# Mutations in a minibinder against a Hyphomicrobiales Holliday junction resolvase

The target was Holliday junction resolvase from Hyphomicrobiales.

Target sequence: MFQLPAALKAKGEEAEASFRAWLNQSGVAFLYVEQSPLNVPDRLRGKIKRPDYLVGIPHAGMVAFDVKAKSAYDDHLLFEVGEVDKLACFAAFFHLSVNFACLDLEHPDHFYWVPLHALVGRTPERRGKARVVTFPVADALAVELSETFLEAYGRFSHRSLGI

Starting binder sequence: SELEELRERYVALGNDEAAEDVRTAIEIVDGFEQGDDEYFDELQLLRDYVQAGLGGEPFDFDYDNIDEMRRLLAEALEKLIEAQ

Structure prediction before any mutation:
């Protein structure tokens, strides 16, 4: 039976469950960030977005992740500028690296790790009234769900040293 | 819109599950048309769901033609619902 509301909700829940299972399997400490709008100061409301997870790097701090059920289109991932800007506000306010974990549920063996800073400053494109930035899938870190967070972070950090 | 007409037809037939599926698509397209941030990702998920249900044939929108988007979704959703 066709049930679109349940099907769409299930994709988001499956992405979240896969990422959380991966964090647990990695054996790292993490915190889920509470998402109620009631806990956002009035002056920041509508201007800041909280990521889903803060993931601990042992004795070195943490990085933030926002989890997305997201497919590629023409070998690119698309991100809405408004969402990028609100997460950038979070990154600046808390001095944390923010990242997207993009899970394409048709390819469940991996996710794409896209650092927020790589999206800032890209020229937006229009999709109707939406303003989006595109990011080539080939430039994202493909993380196998069989590897650990610390292994993936090491590969991610090595790429990022190419300043 | 053709989506509203489709929803009304399923309401008249007493198919509340189909009517709710069409109403969900209406909400997503209306939110996208208004420029609400959260509906772009939902519209992409809706497109993916429809494309998978139609056997993986390419299904894409002209994002600047909202009336055509509604028409294409009405055709696709009717096919998917009636194929159940």
């Amino acid at each position: 039976m066709f049930q679109l509301p349940a099907a769409l909700k299930a994709k988001g829940e499956e992405a979240e469950a896969s990422f959380r299972a991966w964090l647990n399997q990695s054996g790292v400490a993490f915190l889920y960030v509470e998402q109620s709008p009631l806990n956002v100061p009035d002056r920041l409301r509508g201007k800041i977005k909280r990521p889903d997870y803060l993931v601990g790097i042992p004795h070195a701090g943490m990085v933030a992740f926002d989890v997305k059920a997201k497919s590629a289109y023409d070998d690119h991932l698309l991100f809405e500028v408004g969402e990028v800007d609100k997460l950038a506000c979070f990154a600046a306010f808390f001095h944390l690296s923010v990242n997207f974990a993009c899970l394409d549920l048709e390819h469940p063996d991996h996710f794409y790790w896209v650092p927020l800073h790589a999206l800032v400053g890209r020229t937006p494109e229009r999709r109707g009234k939406a303003r989006v930035v595109t990011f080539p899938v080939a430039d994202a870190l493909a993380v196998e769900l069989s590897e650990t967070f610390l292994e993936a972070y090491g590969r991610f950090s090595h790429r990022s040293l190419g300043i | 819109s053709e989506l509203e007409e489709l929803r009304e037809r399923y309401v008249a037939l007493g198919n509340d599950e189909a009517a709710e599926d069409v109403r969900t698509a209406i909400e997503i397209v209306d939110g996208f048309e208004q420029g609400d941030d959260e509906y772009f990702d939902e519209l992409q998920l809706l497109r993916d769901y429809v494309q998978a249900g139609l056997g993986g044939e390419p299904f894409d929108f002209d994002y600047d033609n909202i009336d055509e988007m509604r028409r294409l979704l009405a055709e696709a959703l009717e096919k998917l619902i009636e194929a159940q």

All structures and effects described here were computed, and none comes from a binding measurement.

## The binder's loop and helix 3 at the target's Ser71–Asp74 segment

The D60N+Y63F mutant had a higher predicted affinity than the starting design and became the template. In the binder's loop, Asp60 had made no steady contact, whereas Asn60 lay against the target's Tyr73 and hydrogen-bonded to its Asp74. Phe63 kept the contact that Tyr63 had made with target Arg127 and also reached Tyr73. Removing a negative charge near Asp74 and adding ring packing were both plausible benefits, but their effects could not be separated.

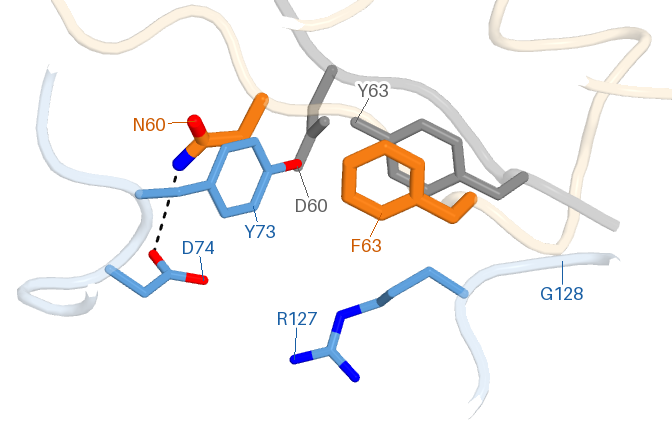
D60N+Y63F beside target Tyr73, Asp74 and Arg127, with old side chains in gray, new ones in orange and target residues in blue. In every panel, a dashed line is a polar contact in that particular model; the text counts only contacts that most of the models share.

D48K was predicted to be severely damaging. In the template, Asp48 of helix 3 hydrogen-bonded to both the backbone and the side chain of the target's Ser71. The mutant could not be placed on the target with confidence. A short carboxylate is a good hydrogen-bond acceptor, a role that the long, positive lysine presumably could not fill.

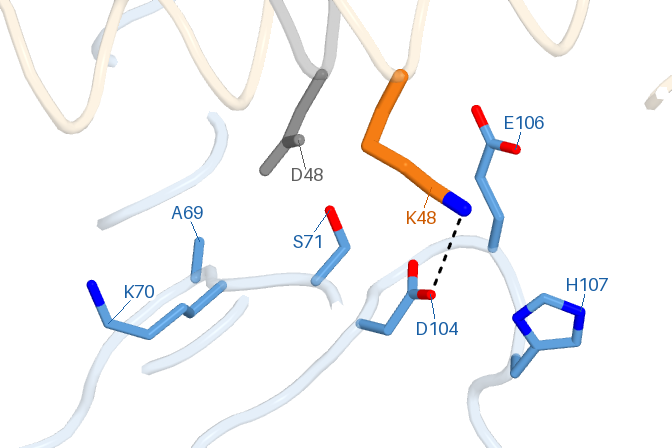
D48K with target Lys70, Ser71 and Glu106.

D48N+D64L also ranked far lower. It altered both the binder's link to target Ser71 and the loop residue Asp64, which had hydrogen-bonded to the backbone of target Gly128. No reliable complex emerged. Asparagine keeps the size of aspartate without its charge, and a leucine side chain cannot form hydrogen bonds, so either mutation could have been responsible.

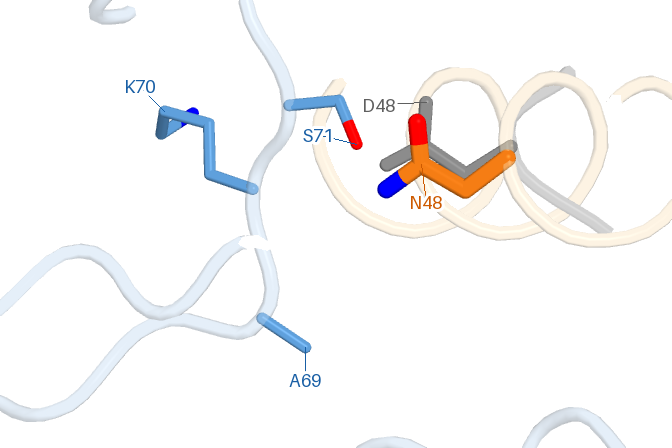
D48N with target Ala69, Lys70 and Ser71.

With R47I, the modelled interaction got weaker. Arg47 of helix 3 had hydrogen-bonded to target Ser71 and the Ala72 backbone while resting against Tyr73. Ile47 held no lasting contact, and the neighbouring Asp48 lost its bond to the Ser71 backbone. This site appeared to need the reach and the hydrogen-bond donors of arginine.

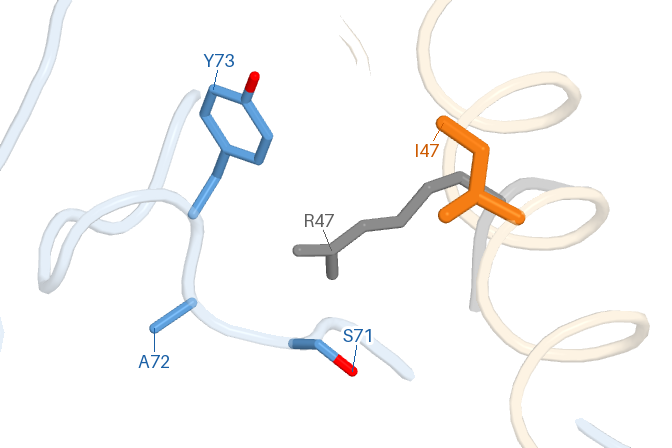
R47I with target Ser71, Ala72 and Tyr73.

The loop mutations N60L+F61A were expected to hurt binding. Asn60 had engaged the target's Tyr73 and Asp74, and the backbone of binder Phe61 had hydrogen-bonded to Tyr73. The mutant's binding mode was uncertain, so its contacts offered no explanation. Losing the amide, or a ring that may have steadied the loop, could each have mattered.

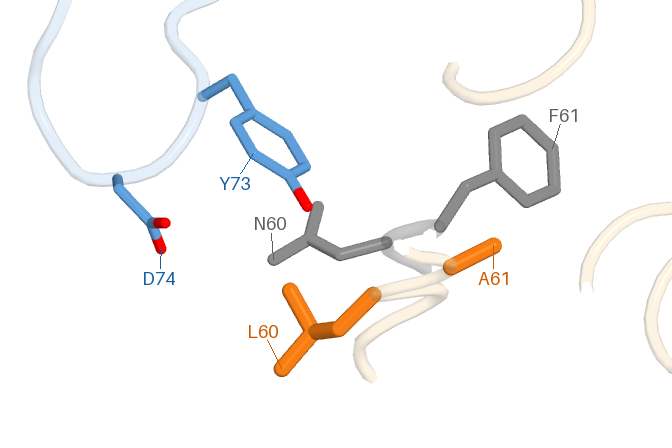
N60L+F61A with target Tyr73 and Asp74.

## Positions in helices 1 to 4 and the target's N-terminus

Predicted affinity was higher with D21N, which was carried forward. Asp21 of helix 2 had lain along the target's Phe2, Gln3 and Leu4 and hydrogen-bonded to the Leu4 backbone. Asn21 kept that bond and added one to the Phe2 backbone, while binder Leu80 came into contact with Phe2. An amide can donate as well as accept hydrogen bonds, which probably suited this exposed main chain.

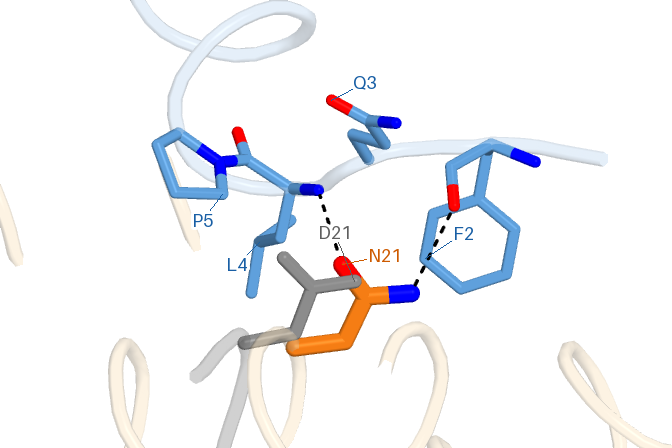
D21N with target Phe2, Gln3, Leu4 and Pro5.

R47Q+L80V ranked far below the template. Arg47 had contacted the target's Ala72 backbone and Tyr73, and Leu80 of helix 4 had touched its Phe2. Both replacements were shorter and may have fallen short of these partners, but the predicted arrangement was too uncertain to show this or to single out either mutation.

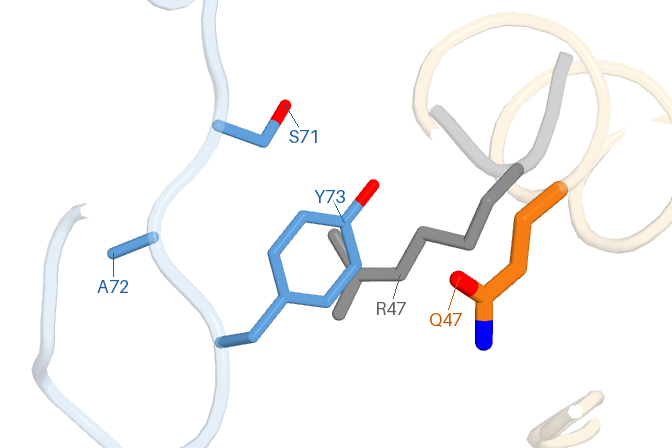
R47Q with target Ser71, Ala72 and Tyr73.

L13E was predicted to be advantageous and entered the template. Neither leucine nor glutamate at this helix 1 position made steady contact with the target. Elsewhere, binder Asp48 gained a contact with target Leu105, and binder Glu17 lost one with target Gln3. These shifts did not clearly explain the gain, which may have been indirect.

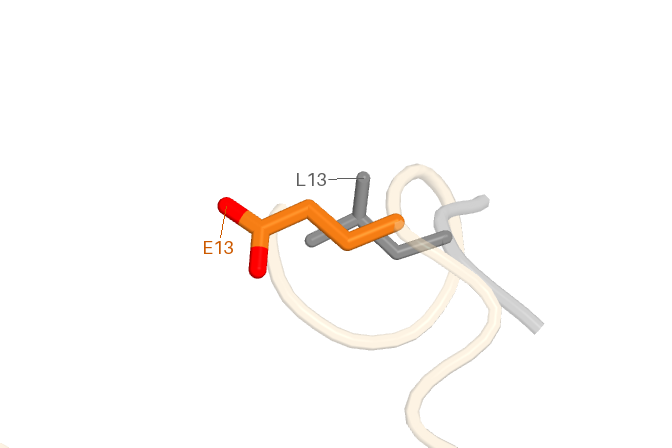
L13E, with no target residue near enough to be drawn.

## Helices 2 and 3 and the loop at the target's strands and loops

The F40W mutant ranked lower than the template. Phe40 of helix 3 sat on a patch formed by the target's Leu78, Glu80, Ala130 and Val132. Trp40 retained these contacts and extended to Arg127, but binder Phe32 lost its hold on Arg127 and Gly128. The larger ring may have crowded its neighbour and cost more than it added.

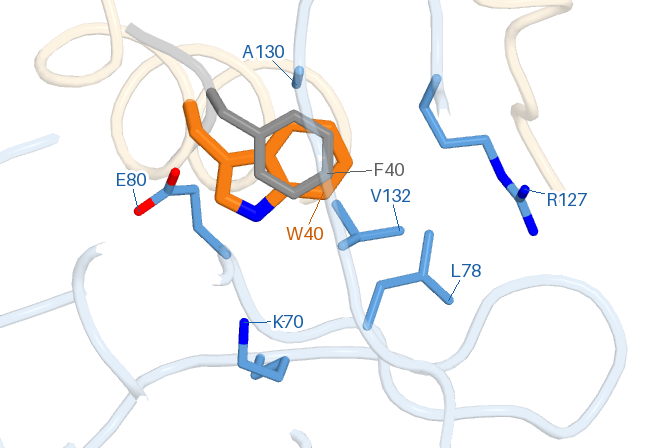
F40W with target Leu78, Glu80, Arg127, Ala130 and Val132.

For E17R+D48H, predicted affinity was much lower. In helix 2, Arg17 touched the target's Met1 just as Glu17 had. His48 stayed against target Ser71 and Leu105 and formed a hydrogen bond to Glu106, but lacked the bond that Asp48 had made to the Ser71 backbone. The result fitted a preference for aspartate at position 48, although the charge reversal at 17 could have contributed.

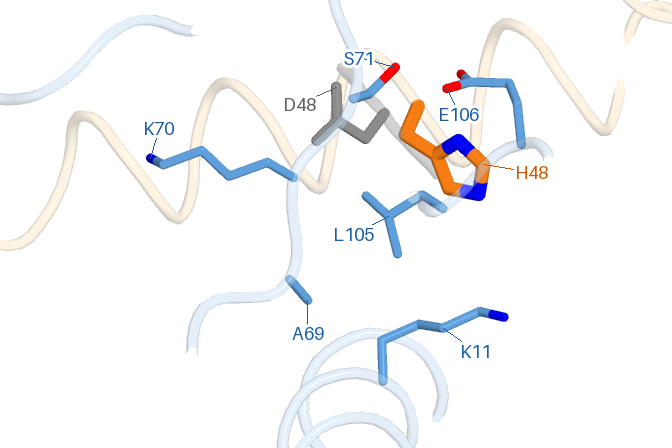
D48H with target Ser71, Leu105 and Glu106.

N60E made the modelled interaction far weaker. In this template, Asn60 simply rested on the target's Tyr73. Glu60 kept that contact and hydrogen-bonded to the backbone of target Asp74, but also brought its carboxylate close to that of Asp74. Repulsion between the like charges probably outweighed the new bond.

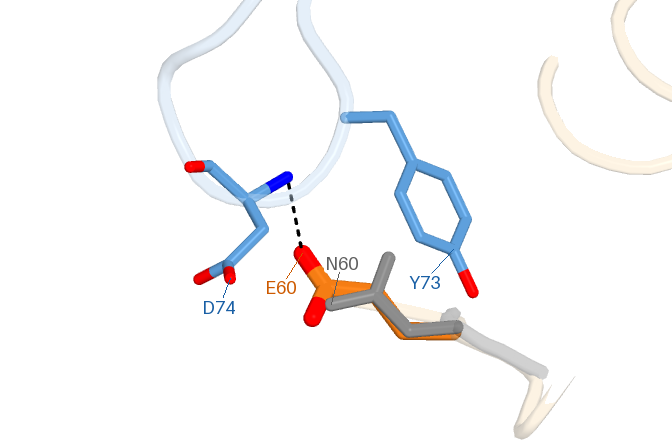
N60E with target Tyr73 and Asp74.

F32L+N60S was predicted to be damaging. Phe32 of helix 2 had covered the target's Arg127 and Gly128, whereas Leu32 only grazed Lys129 and Ala130. Ser60 preserved the contact with target Tyr73. The loss of a flat ring against arginine was the more visible change, but neither mutation was tested alone.

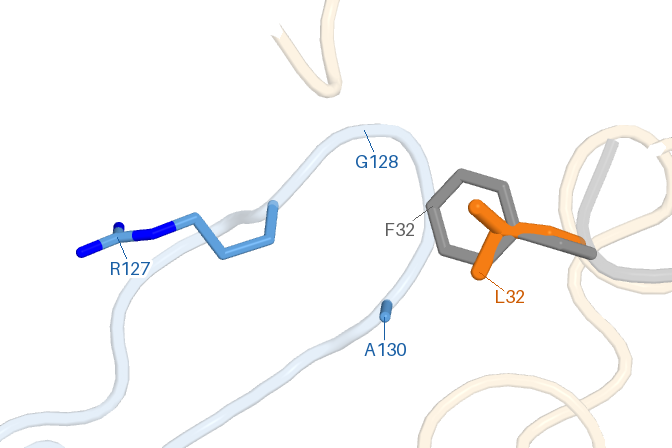
F32L with target Arg127, Gly128 and Ala130.

## Helix 2 at the N-terminus and the loop between Tyr73 and Arg127

N21D+T24V lowered the predicted affinity. Restoring Asp21 removed the binder's hydrogen bond to the backbone of target Phe2 and left the bond to Leu4. Val24, also in helix 2, contacted target Leu4 and Pro5 as Thr24 had. The outcome agreed with the earlier advantage of Asn21, though an effect of the valine could not be excluded.

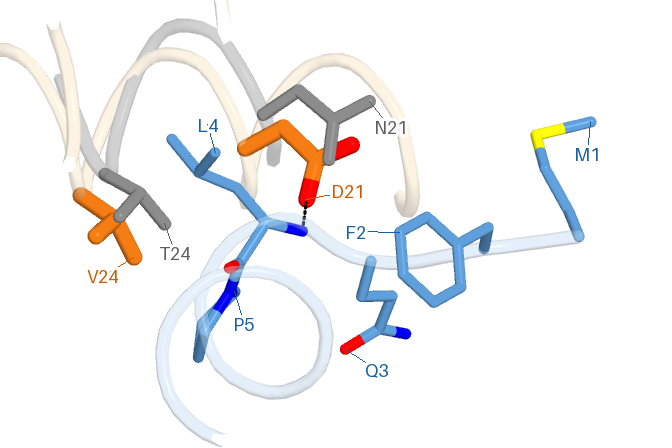
N21D+T24V with target Phe2, Leu4 and Pro5.

E42Q+F63W ranked higher and became the template. Position 42 in helix 3 had no persistent target contact with either side chain. In the loop, Trp63 lay against the target's Tyr73 and Arg127 as Phe63 had, and added a hydrogen bond to Tyr73. Unlike phenylalanine, tryptophan combines a broad aromatic face with an NH donor.

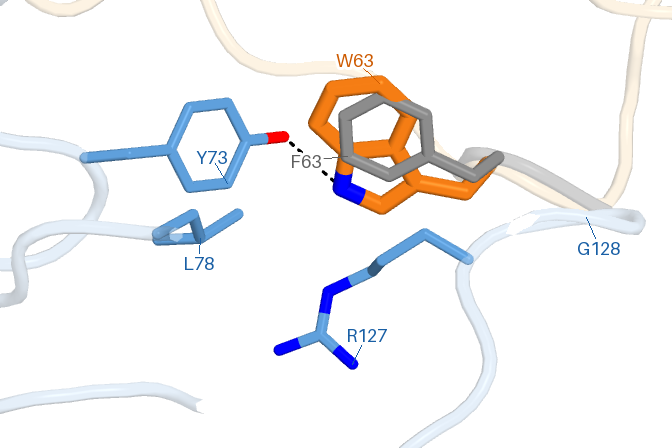
F63W with target Tyr73, Leu78 and Arg127.

The reversion W63F, which left Gln42 in place, was expected to hurt binding greatly. Phe63 still touched the target's Tyr73 and Arg127, but the hydrogen bond to Tyr73 disappeared, as did one between binder Gln44 and target Lys70. This mutant isolated position 63 and indicated that tryptophan, rather than Gln42, underlay the preceding gain.

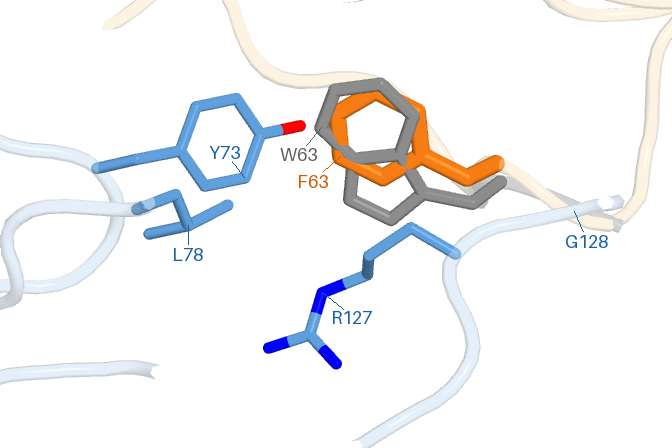
W63F with target Tyr73, Leu78 and Arg127.

With E17D+E20N the modelled interaction got stronger, and both helix 2 mutations were kept. Asp17 remained against the target's Met1 but gave up the packing and hydrogen bond that Glu17 had made with Gln3. Asn20 brushed target Pro5, where Glu20 had had no steady partner. These contacts did not account for the improvement, and neither mutation could be credited alone.

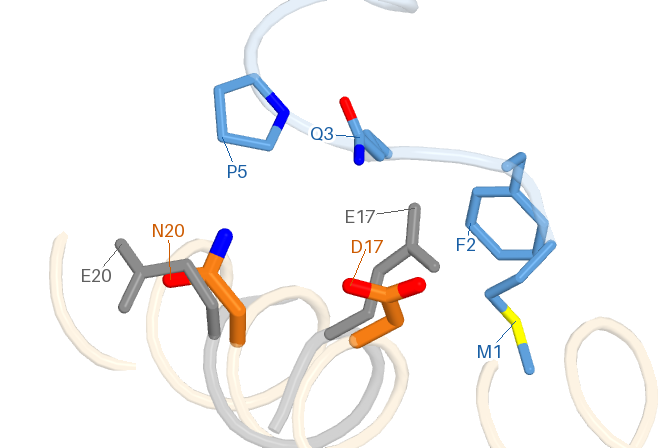
E17D+E20N with target Met1, Gln3 and Pro5.

## The resulting design

The E17D+E20N mutant was the best design overall. It ranked far above the starting binder, had a confidently predicted interface, and carried L13E+E17D+E20N+D21N+E42Q+D60N+Y63W.

Final binder sequence: SELEELRERYVAEGNDDAANNVRTAIEIVDGFEQGDDEYFDQLQLLRDYVQAGLGGEPFNFDWDNIDEMRRLLAEALEKLIEAQ

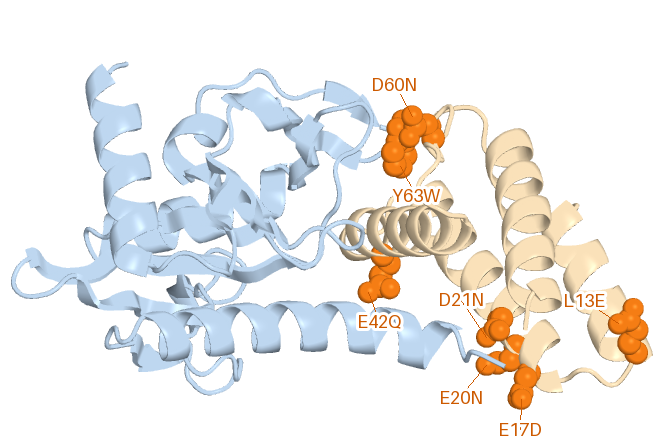
The whole final complex, with the target in pale blue, the binder in pale orange and side chains that differ from the start as orange spheres.

## What the predictions favored

Along the target's Ser71–Asp74 segment, the predictions favored specific polar side chains on the binder: aspartate at 48 for Ser71, a long arginine at 47 for Ala72 and Tyr73, and neutral asparagine at 60. Every mutant that replaced Asp48 or Arg47 ranked lower, although only D48K and R47I were tested singly.

Around the target's Arg127, they favored aromatic rings of suitable size. Binder position 63 did best with tryptophan, which spanned Tyr73 and Arg127 and supplied a hydrogen bond. Phenylalanine was preferred at 40, over target Leu78 and Val132, and on less direct evidence at 32.

At the target's N-terminus, they favored asparagine at binder position 21 to pair with the Phe2 and Leu4 backbone. Binder Thr24, Leu46, Tyr49, Leu80 and Ile81 provided the surrounding packing, and binder Asp41 formed a salt bridge with target Lys68 further along the interface, but none of these was varied alone. The retained residues at 13, 17, 20 and 42 had no clear explanation in their contacts.

The predictions argued most strongly against lysine at binder position 48, glutamate at 60 beside the target's Asp74, and phenylalanine in place of Trp63. They also disfavored isoleucine at 47 and a larger ring at 40. Added contacts were no guarantee of higher predicted affinity when they brought like charges together or came at a neighbour's expense.